The target was an alpha-1,2-fucosyltransferase from Nocardioides, possibly a single domain of it: MDRWLPVFGHRAAELVVEPGDVRLTDRRERGLHNEFGPHYDEHVLARFIEGFLEPSGILDPGRVPEALRVTDRDVVVNVRRGDYVTNEANWRSYGFDVDDYLRSALARSVDVGGPIRRILVVSDGIDWCEAHLGWLTDFCEVLDFEDTGQPPEVHLAVLAHAPRLVLANSTFSYWGGYLSAWRSSRPEQVVAPWFHVRTARDGAAWQLDPRWSIVKDIPTGWALPS

The starting design was an 81-residue minibinder: GVSMAYDEENDIIYVFFDFDGLKAKVVVDRKKKTIEPFLPPDLYKFFPPDDDEFIKLLLKLVGVDVDDDYNVTIHQMPPSN

Folding the sequences together gives this model.
Amino acid sequence: MDRWLPVFGHRAAELVVEPGDVRLTDRRERGLHNEFGPHYDEHVLARFIEGFLEPSGILDPGRVPEALRVTDRDVVVNVRRGDYVTNEANWRSYGFDVDDYLRSALARSVDVGGPIRRILVVSDGIDWCEAHLGWLTDFCEVLDFEDTGQPPEVHLAVLAHAPRLVLANSTFSYWGGYLSAWRSSRPEQVVAPWFHVRTARDGAAWQLDPRWSIVKDIPTGWALPS
Amino acid sequence: GVSMAYDEENDIIYVFFDFDGLKAKVVVDRKKKTIEPFLPPDLYKFFPPDDDEFIKLLLKLVGVDVDDDYNVTIHQMPPSN
Repeated sequence: MDRWLPVFGHRAAELVVEPGDVRLTDRRERGLHNEFGPHYDEHVLARFIEGFLEPSGILDPGRVPEALRVTDRDVVVNVRRGDYVTNEANWRSYGFDVDDYLRSALARSVDVGGPIRRILVVSDGIDWCEAHLGWLTDFCEVLDFEDTGQPPEVHLAVLAHAPRLVLANSTFSYWGGYLSAWRSSRPEQVVAPWFHVRTARDGAAWQLDPRWSIVKDIPTGWALPS
Repeated sequence: GVSMAYDEENDIIYVFFDFDGLKAKVVVDRKKKTIEPFLPPDLYKFFPPDDDEFIKLLLKLVGVDVDDDYNVTIHQMPPSN
């Protein structure tokens, strides 16, 4: 008999022993998956966070390495690289001038939360960030880049524990924002790009909390950089 | 809670989430290397179909280890009771 996989979390259920059956009826609504417009429902989000994510321990402060801990004078900047830049189709769909966005986003963060002491950059492409984002020192007293090789759960914990946050146009980043705002109760200190993907809603993101500080315009627009 | 079932013949893991009536399931086919979440509409809107990193993280949290070559296809379930 094959072993059942472990189930963890403060709210984990007892393992149920039946081979699952995915009925065809579970799939008949598939064509509705591309909903548009603001779809923020904080009650559903809170049930998922409180019922699963918090009990899982992923938000425990001990998951955040000491060097990656921040105060309310610091801003965490999440930069998405990975397959957004290495996959040509993804680049064409998701790409925009990240420097223009970050300049606008950090200006907005200062407007909302005051001067920035430290910027901490968290990225799935931190080497690129170190080579290209040194100009971020124009916006802070201390510029730090996270250590190479941090796993995704550490990145999420860093975002979640950061009350001042600059997001990328990715689902992972948005979950950092949801958790940060849930913990801090200061959603306006989460800065997010208006743009998500070129192929839907003329680029407009639909996942954003409308209480976040949303950067709607950047000088180069959300056009694909040449 | 979270519960799991294993289809030994097809090497498929089923993960069921039920958080105070908010129900979802994820089907992990280890032969095909596919991940198919089935999400209610209220939860689905937070998981765009073109971004799979968070789904893989959630699976890791419950002990289902998947690598980067798994393909994720997210499905919207009908509204549930």

The site centered on a hydrophobic, largely helical surface formed by the target's Phe48, Phe52, Leu156, Phe172 and Trp175, with charged Asp41, Arg47, Arg80 and Glu153 around it. The binder covered it with two helices, the loop connecting them and several strands. All structures and effects on binding here were computed from a model of the interface, not measured. Each step mutated the incumbent, the best design up to that point.

## Step 1: positions 44 and 46

In the binder's first helix, tyrosine 44 went to tryptophan and phenylalanine 46 to lysine. Tyr44 had grazed target His33 and Asn34. Phe46 had packed against target Tyr40, Leu45, Trp175 and Tyr178, its backbone hydrogen-bonding to Trp175.

Following these mutations, the binder was predicted to bind more weakly. Trp44 rested on target His33, while Lys46 kept the same neighbors but lost the hydrogen bond. A charge probably suited that aromatic pocket poorly, though either mutation could have been responsible.

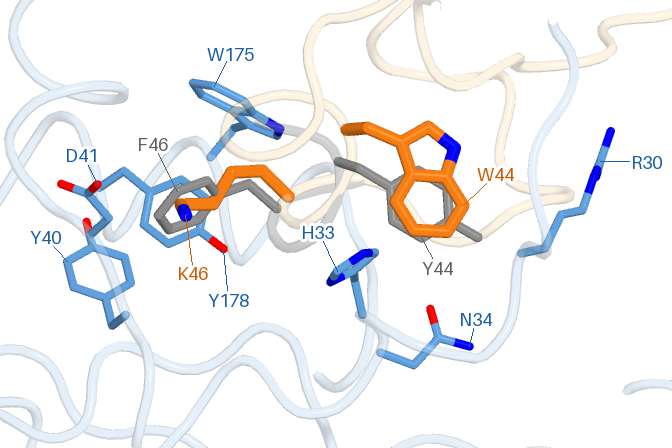
Phenylalanine 46 to lysine and tyrosine 44 to tryptophan near target His33, Tyr40 and Trp175, with old side chains gray, new ones orange and target residues blue. Here and below, any dashes link polar atoms that lie close in one sampled model; the discussion ignores those that don't recur across predictions.

## Step 2: positions 54 and 58

In the second helix, phenylalanine 54 went to lysine and leucine 58 to phenylalanine. Phe54 had lain against target Leu156 and Trp175, and Leu58 against target Phe48 and Phe52.

Engineered into the incumbent, the pair loosened predicted binding. The binder shifted, Lys54 left target Leu156 and hydrogen-bonded to Thr171, and Phe58 additionally reached target Leu53 and Trp175. The cost may have come from burying a charge or from crowding by the new ring.

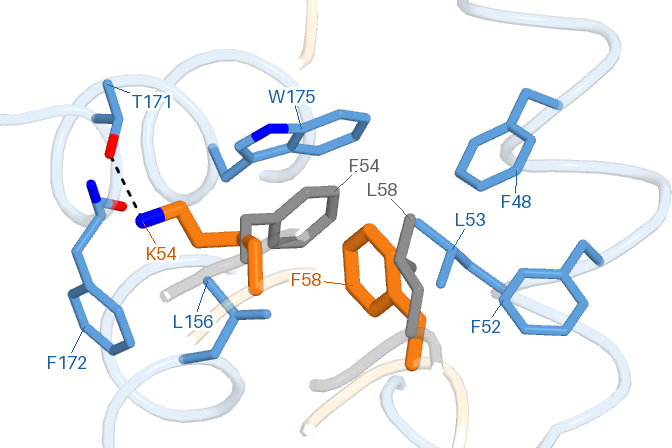
Leucine 58 to phenylalanine and phenylalanine 54 to lysine among target Phe48, Phe52, Leu156 and Trp175.

## Step 3: position 75

Histidine 75, on the binder's last strand and touching target Arg30, went to glutamine.

Under this variant, the modelled interaction was disfavored. Gln75 made a backbone hydrogen bond to target His33, but the binder moved, separating its Leu43 from target Phe48 and its Pro48 from target Trp206 and Gln207. Those distant losses may have outweighed the new bond.

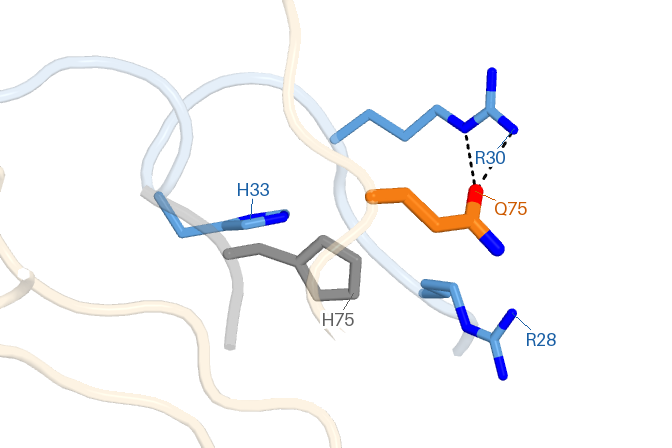
Histidine 75 to glutamine near target Arg30 and His33, with the old binder overlaid on the new pose.

## Step 4: positions 13 and 17

On the second strand, isoleucine 13 went to glutamate and phenylalanine 17 to leucine. Ile13 had no lasting contact with the target, and Phe17 had leaned on target Phe52.

For the complex, this was computed to be roughly affinity-neutral, and the incumbent stayed. Glu13 remained clear of the target and Leu17 still met its Phe52, suggesting that an aliphatic side chain could serve there. The pose shifted, and binder Asp51 lost its salt bridge to target Arg80 without evident net cost.

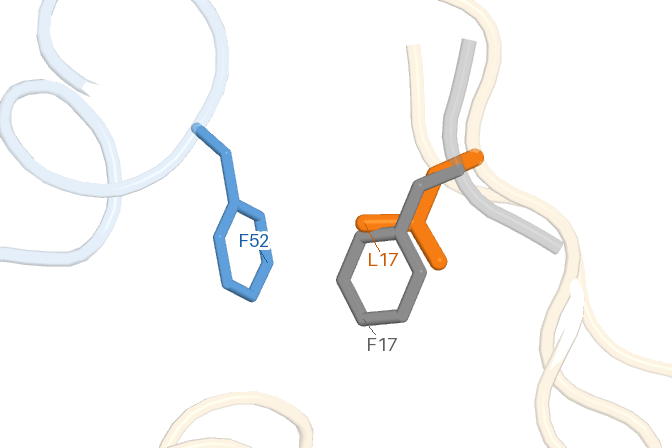
Phenylalanine 17 to leucine beside target Phe52.

## Step 5: position 54

Phenylalanine 54, the second-helix residue against target Leu156 and Trp175, went to glutamine.

With this mutation, the complex was expected to be less stable. Like the earlier lysine, Gln54 lay against target Thr171, Phe172 and Trp175 and gave up Leu156. Since even an uncharged polar residue fared worse on its own, the pocket seemed to need hydrophobic bulk.

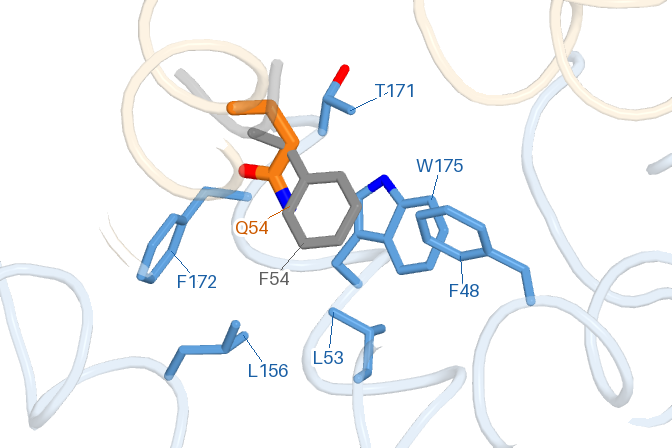
Phenylalanine 54 to glutamine among target Leu156, Thr171, Phe172 and Trp175.

## Step 6: position 44

Tyrosine 44, which skimmed target His33 and Asn34 from the first helix, went to tryptophan, this time alone.

Following the mutation, the binder was predicted to bind more weakly. Trp44 settled on target Gly31 and Leu32 in an altered pose, so the larger ring may have been hard to fit beside this loop. It also meant that step 1 could not be blamed on the lysine alone.

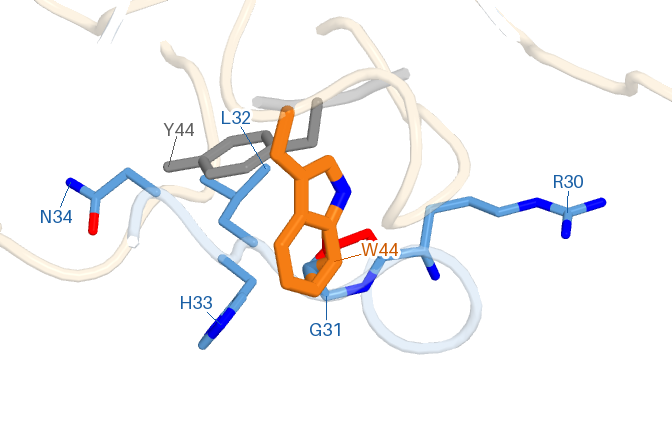
Tyrosine 44 to tryptophan beside target Gly31, Leu32, His33 and Asn34.

## Step 7: positions 14 and 38

Two strand residues changed, tyrosine 14 to phenylalanine and phenylalanine 38 to glutamine. They had touched target Val22 and Asp26, respectively.

Introduced into the incumbent, the mutations loosened modelled binding. Phe14 added target Leu24, while Gln38 only brushed target Leu24 and Glu29. The binder shifted and its Phe19 and Leu43 both left target Phe48, so a change at the rim may have disturbed central packing.

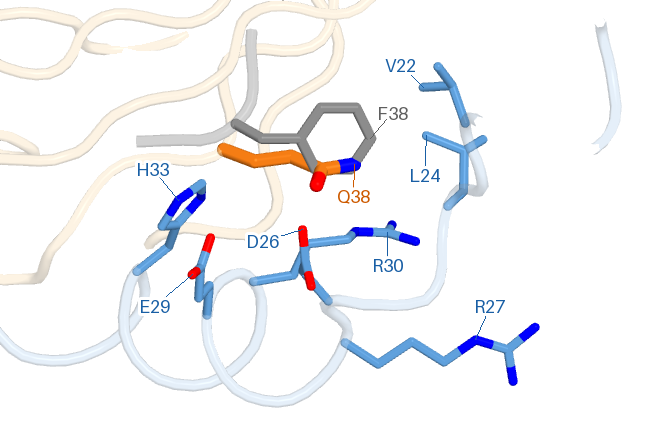
Phenylalanine 38 to glutamine near target Leu24, Asp26 and Glu29.

## Step 8: positions 20 and 22

Aspartate 20 went to glutamate and leucine 22 to isoleucine. Asp20, in a loop, had made a backbone hydrogen bond to target Arg47, and Leu22, on the third strand, had contacted target Val44 and Arg47.

Under this variant, the predicted interaction was disfavored. The hydrogen bond survived a shift in pose, but Ile22 no longer met target Val44. Isoleucine's branch near the backbone may have fitted less well, although the two mutations were not separated.

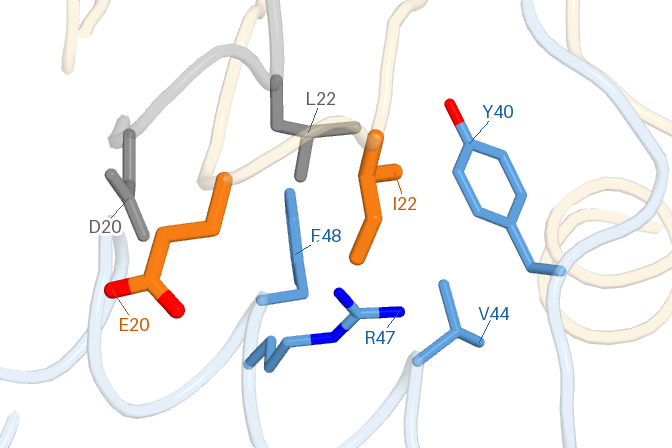
Leucine 22 to isoleucine and aspartate 20 to glutamate near target Val44 and Arg47.

## Step 9: positions 44 and 46

Tyrosine 44 went to arginine and phenylalanine 46 to tryptophan. In the first helix, Tyr44 had lain loosely by target His33 and Asn34, and Phe46 had occupied the pocket of target Tyr40, Leu45, Trp175 and Tyr178.

For the complex, this was computed to be a strongly affinity-reducing change. The binder could not be placed reliably, so no contacts explained it. Tryptophan overfilling the pocket was one possibility.

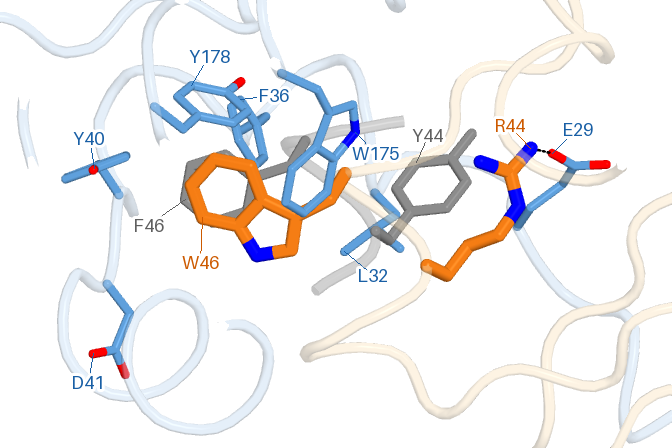
Phenylalanine 46 to tryptophan and tyrosine 44 to arginine near target Leu32, Tyr40, Trp175 and Tyr178.

## Step 10: positions 7 and 75

Aspartate 7 went to glutamate and histidine 75 to phenylalanine, on the first and last strands. Asp7 had just reached target Pro19, and His75 had rested on target Arg30.

With both mutations, the complex was expected to be less stable. Neither new residue held a contact, and in the shifted pose binder Leu22 left target Val44 and binder Pro48 left target Trp206. As in step 3, the cost may have been indirect.

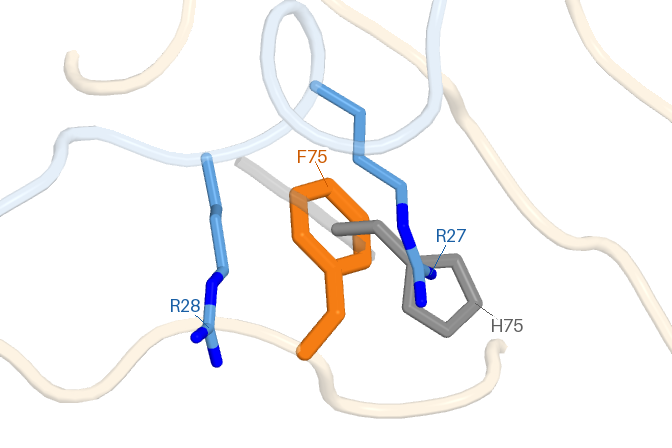
Histidine 75 to phenylalanine near target Arg27 and Arg28, with the old binder overlaid on the new pose.

## Step 11: position 47

Phenylalanine 47, in the loop between the helices and against target Trp175, went to tyrosine.

Following this mutation, predicted binding was weaker. Tyr47 kept target Trp175 and added Phe48, but neighboring binder Pro48 lost target Thr171 and Gln207. The hydroxyl was probably awkward in such nonpolar surroundings and may have nudged the loop.

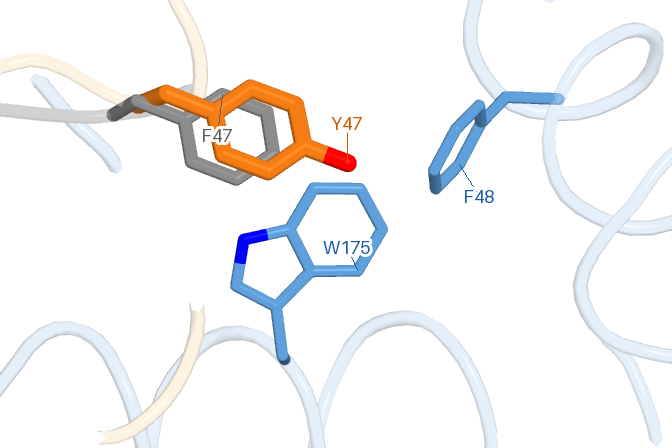
Phenylalanine 47 to tyrosine beside target Phe48 and Trp175.

## Step 12: positions 2 and 58

Valine 2, on the first strand, went to isoleucine, and leucine 58, in the second helix, to methionine. Both had touched target Phe52, and Leu58 also target Phe48.

Engineered into the incumbent, the pair tightened predicted binding and was carried forward. The partners were unchanged, so a slightly larger isoleucine or a more flexible methionine may have fitted the same rings more closely. Binder His75 lost target Arg30, which suggested that this contact was dispensable.

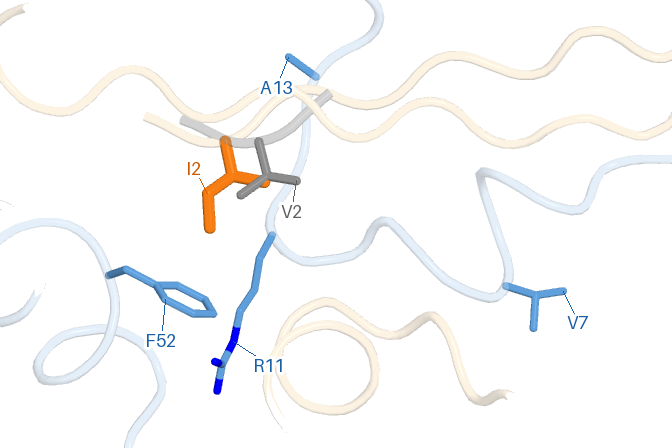
Valine 2 to isoleucine near target Val7 and Phe52.

## Step 13: positions 6 and 43

Tyrosine 6 went to methionine, as did leucine 43. In the new incumbent, Tyr6 had grazed target Leu5 from the first strand, and Leu43 had packed against target Val44 and Phe48 from the first helix.

Under this variant, the modelled interaction was strongly disfavored. Met6 found target Trp4, and Met43 kept only target Phe48. The binder moved, and its Asp50 gave up hydrogen bonds to target Tyr84 and the Thr171 backbone while gaining one to Tyr94. Thinner helix packing and the displaced loop may both have contributed.

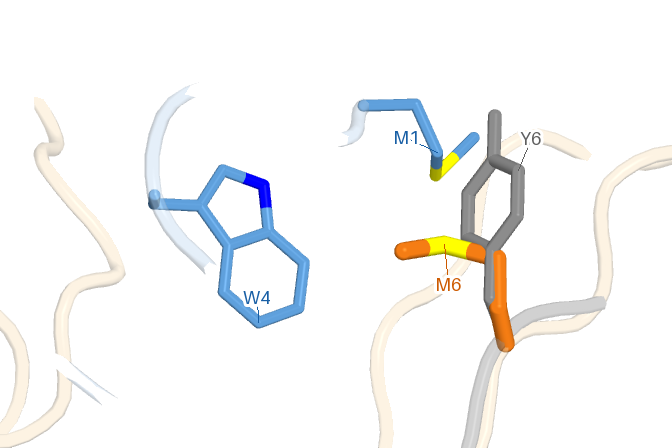
Tyrosine 6 to methionine near target Met1 and Trp4, with the old binder overlaid on the new pose.

## Step 14: positions 44 and 65

Tyrosine 44 went to phenylalanine and aspartate 65 to glutamate. Tyr44, in the first helix, had only brushed target Asn34, and Asp65, in a loop, had no stable contact.

For the complex, this was computed to be affinity-enhancing, and it became the incumbent. The pose shifted, but neither new residue held onto the target, so the contacts did not explain the gain. A smaller side chain at 44 may have helped, consistent with tryptophan's cost there, but Glu65 could also have been responsible.

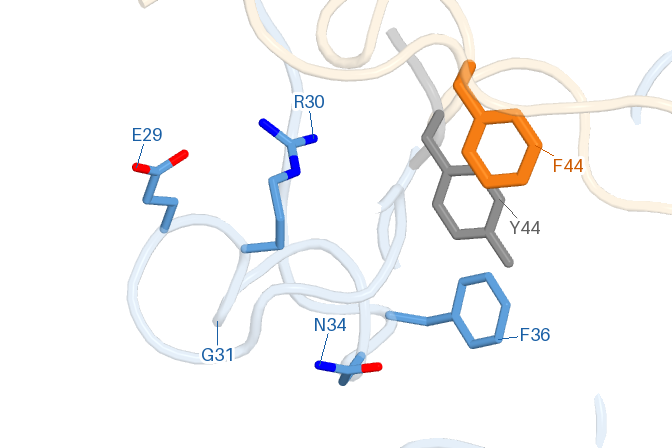
Tyrosine 44 to phenylalanine near target Arg30, Gly31 and Asn34.

## Step 15: positions 46 and 51

Phenylalanine 46 went to leucine and aspartate 51 to glutamate. From the first helix, Phe46 had contacted target Tyr40, Leu45, Trp175, Tyr178 and Gln207. Asp51, in the following loop, had formed a salt bridge with target Arg80.

With these mutations, the complex was expected to be less stable. In a shifted pose, Leu46 fell short of target Tyr178 and Gln207, and Glu51 traded the salt bridge for a hydrogen bond to target Thr171. An underfilled pocket at 46 was a plausible, though unisolated, cause.

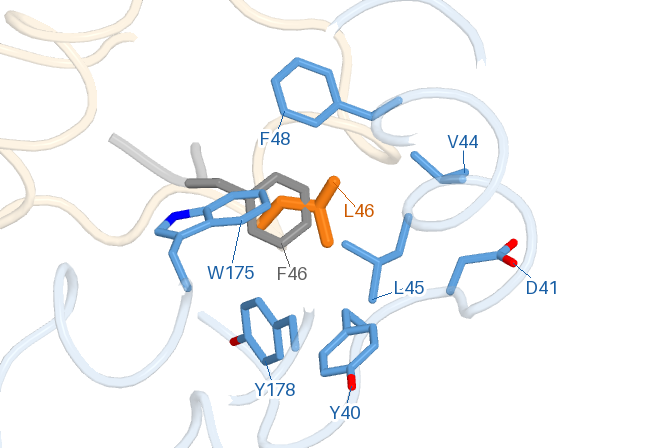
Phenylalanine 46 to leucine among target Tyr40, Leu45, Trp175 and Tyr178.

## Step 16: positions 30 and 53

Arginine 30 went to valine and glutamate 53 to leucine. Arg30, in a loop, had barely reached target Asp2, and Glu53, in the second helix, had lain against target Pro152 and Phe172.

Following these mutations, the binder was predicted to bind much more weakly. Val30 made no steady contact, and Leu53 kept only target Phe172. The pose changed, and binder Lys45 lost its backbone hydrogen bond to target Trp206. Position 53 may have needed a polar tip, but the contacts did not account for so large a drop.

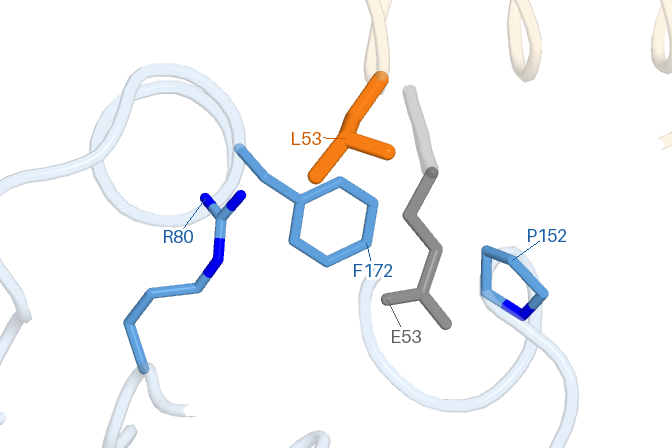
Glutamate 53 to leucine near target Arg80, Pro152 and Phe172.

## Step 17: position 51

Aspartate 51, the loop residue salt-bridged to target Arg80, went to glycine.

Engineered into the incumbent, this mutation tightened predicted binding and was kept. The salt bridge was gone and Gly51 only skimmed target Thr171, but the binder shifted and its Pro48 gained target His196. Removing the side chain, which glutamate had lengthened, probably gave the loop room or flexibility to settle.

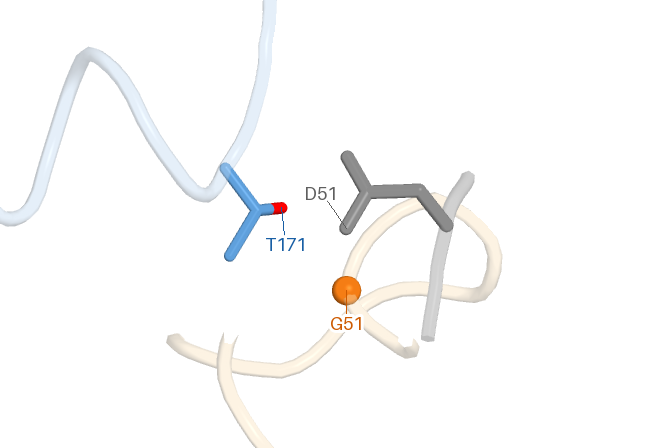
Aspartate 51 to glycine beside target Thr171, with the old binder overlaid on the new pose.

## What the predictions favored

The best design carried valine 2 to isoleucine, tyrosine 44 to phenylalanine, aspartate 51 to glycine, leucine 58 to methionine and aspartate 65 to glutamate. It was predicted to bind far better than the start, with a confidently modelled interface: GISMAYDEENDIIYVFFDFDGLKAKVVVDRKKKTIEPFLPPDLFKFFPPDGDEFIKLMLKLVGVEVDDDYNVTIHQMPPSN

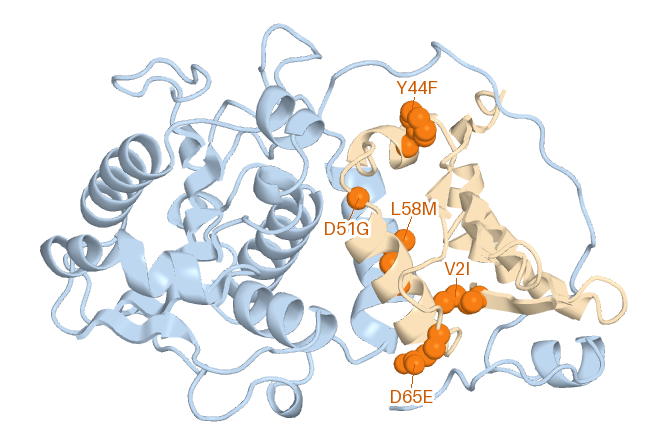
The final complex, with the target pale blue, the binder pale orange and side chains that differ from the start as orange spheres.

The predictions favored hydrophobic cover for the target's aromatic surface. Binder Ile2, Phe17, Phe19, Met58, Leu61 and Val62 gathered around target Phe52, with leucine apparently tolerated at 17, while binder Leu22 and Leu43 covered target Val44. Around target Trp175, phenylalanine was preferred at binder positions 46, 47 and 54, though 46 was only ever changed alongside another position.

Polar contacts lined the edges. Binder Asp50 hydrogen-bonded to target Tyr84, Thr171 and His196, binder Lys60 paired with target Glu153, and the backbones of binder Asp20 and Lys45 bonded to target Arg47 and Trp206. The connecting loop did best with glycine at 51 and its Pro48 seated on target Thr171, His196 and Trp206.

The clearest things to avoid, each predicted to weaken binding on its own, were a polar residue at binder position 54, a hydroxyl at 47, tryptophan at 44 and glutamine at 75. A new contact at the rim, or even a salt bridge, appeared to matter less than a well-seated hydrophobic center and loop.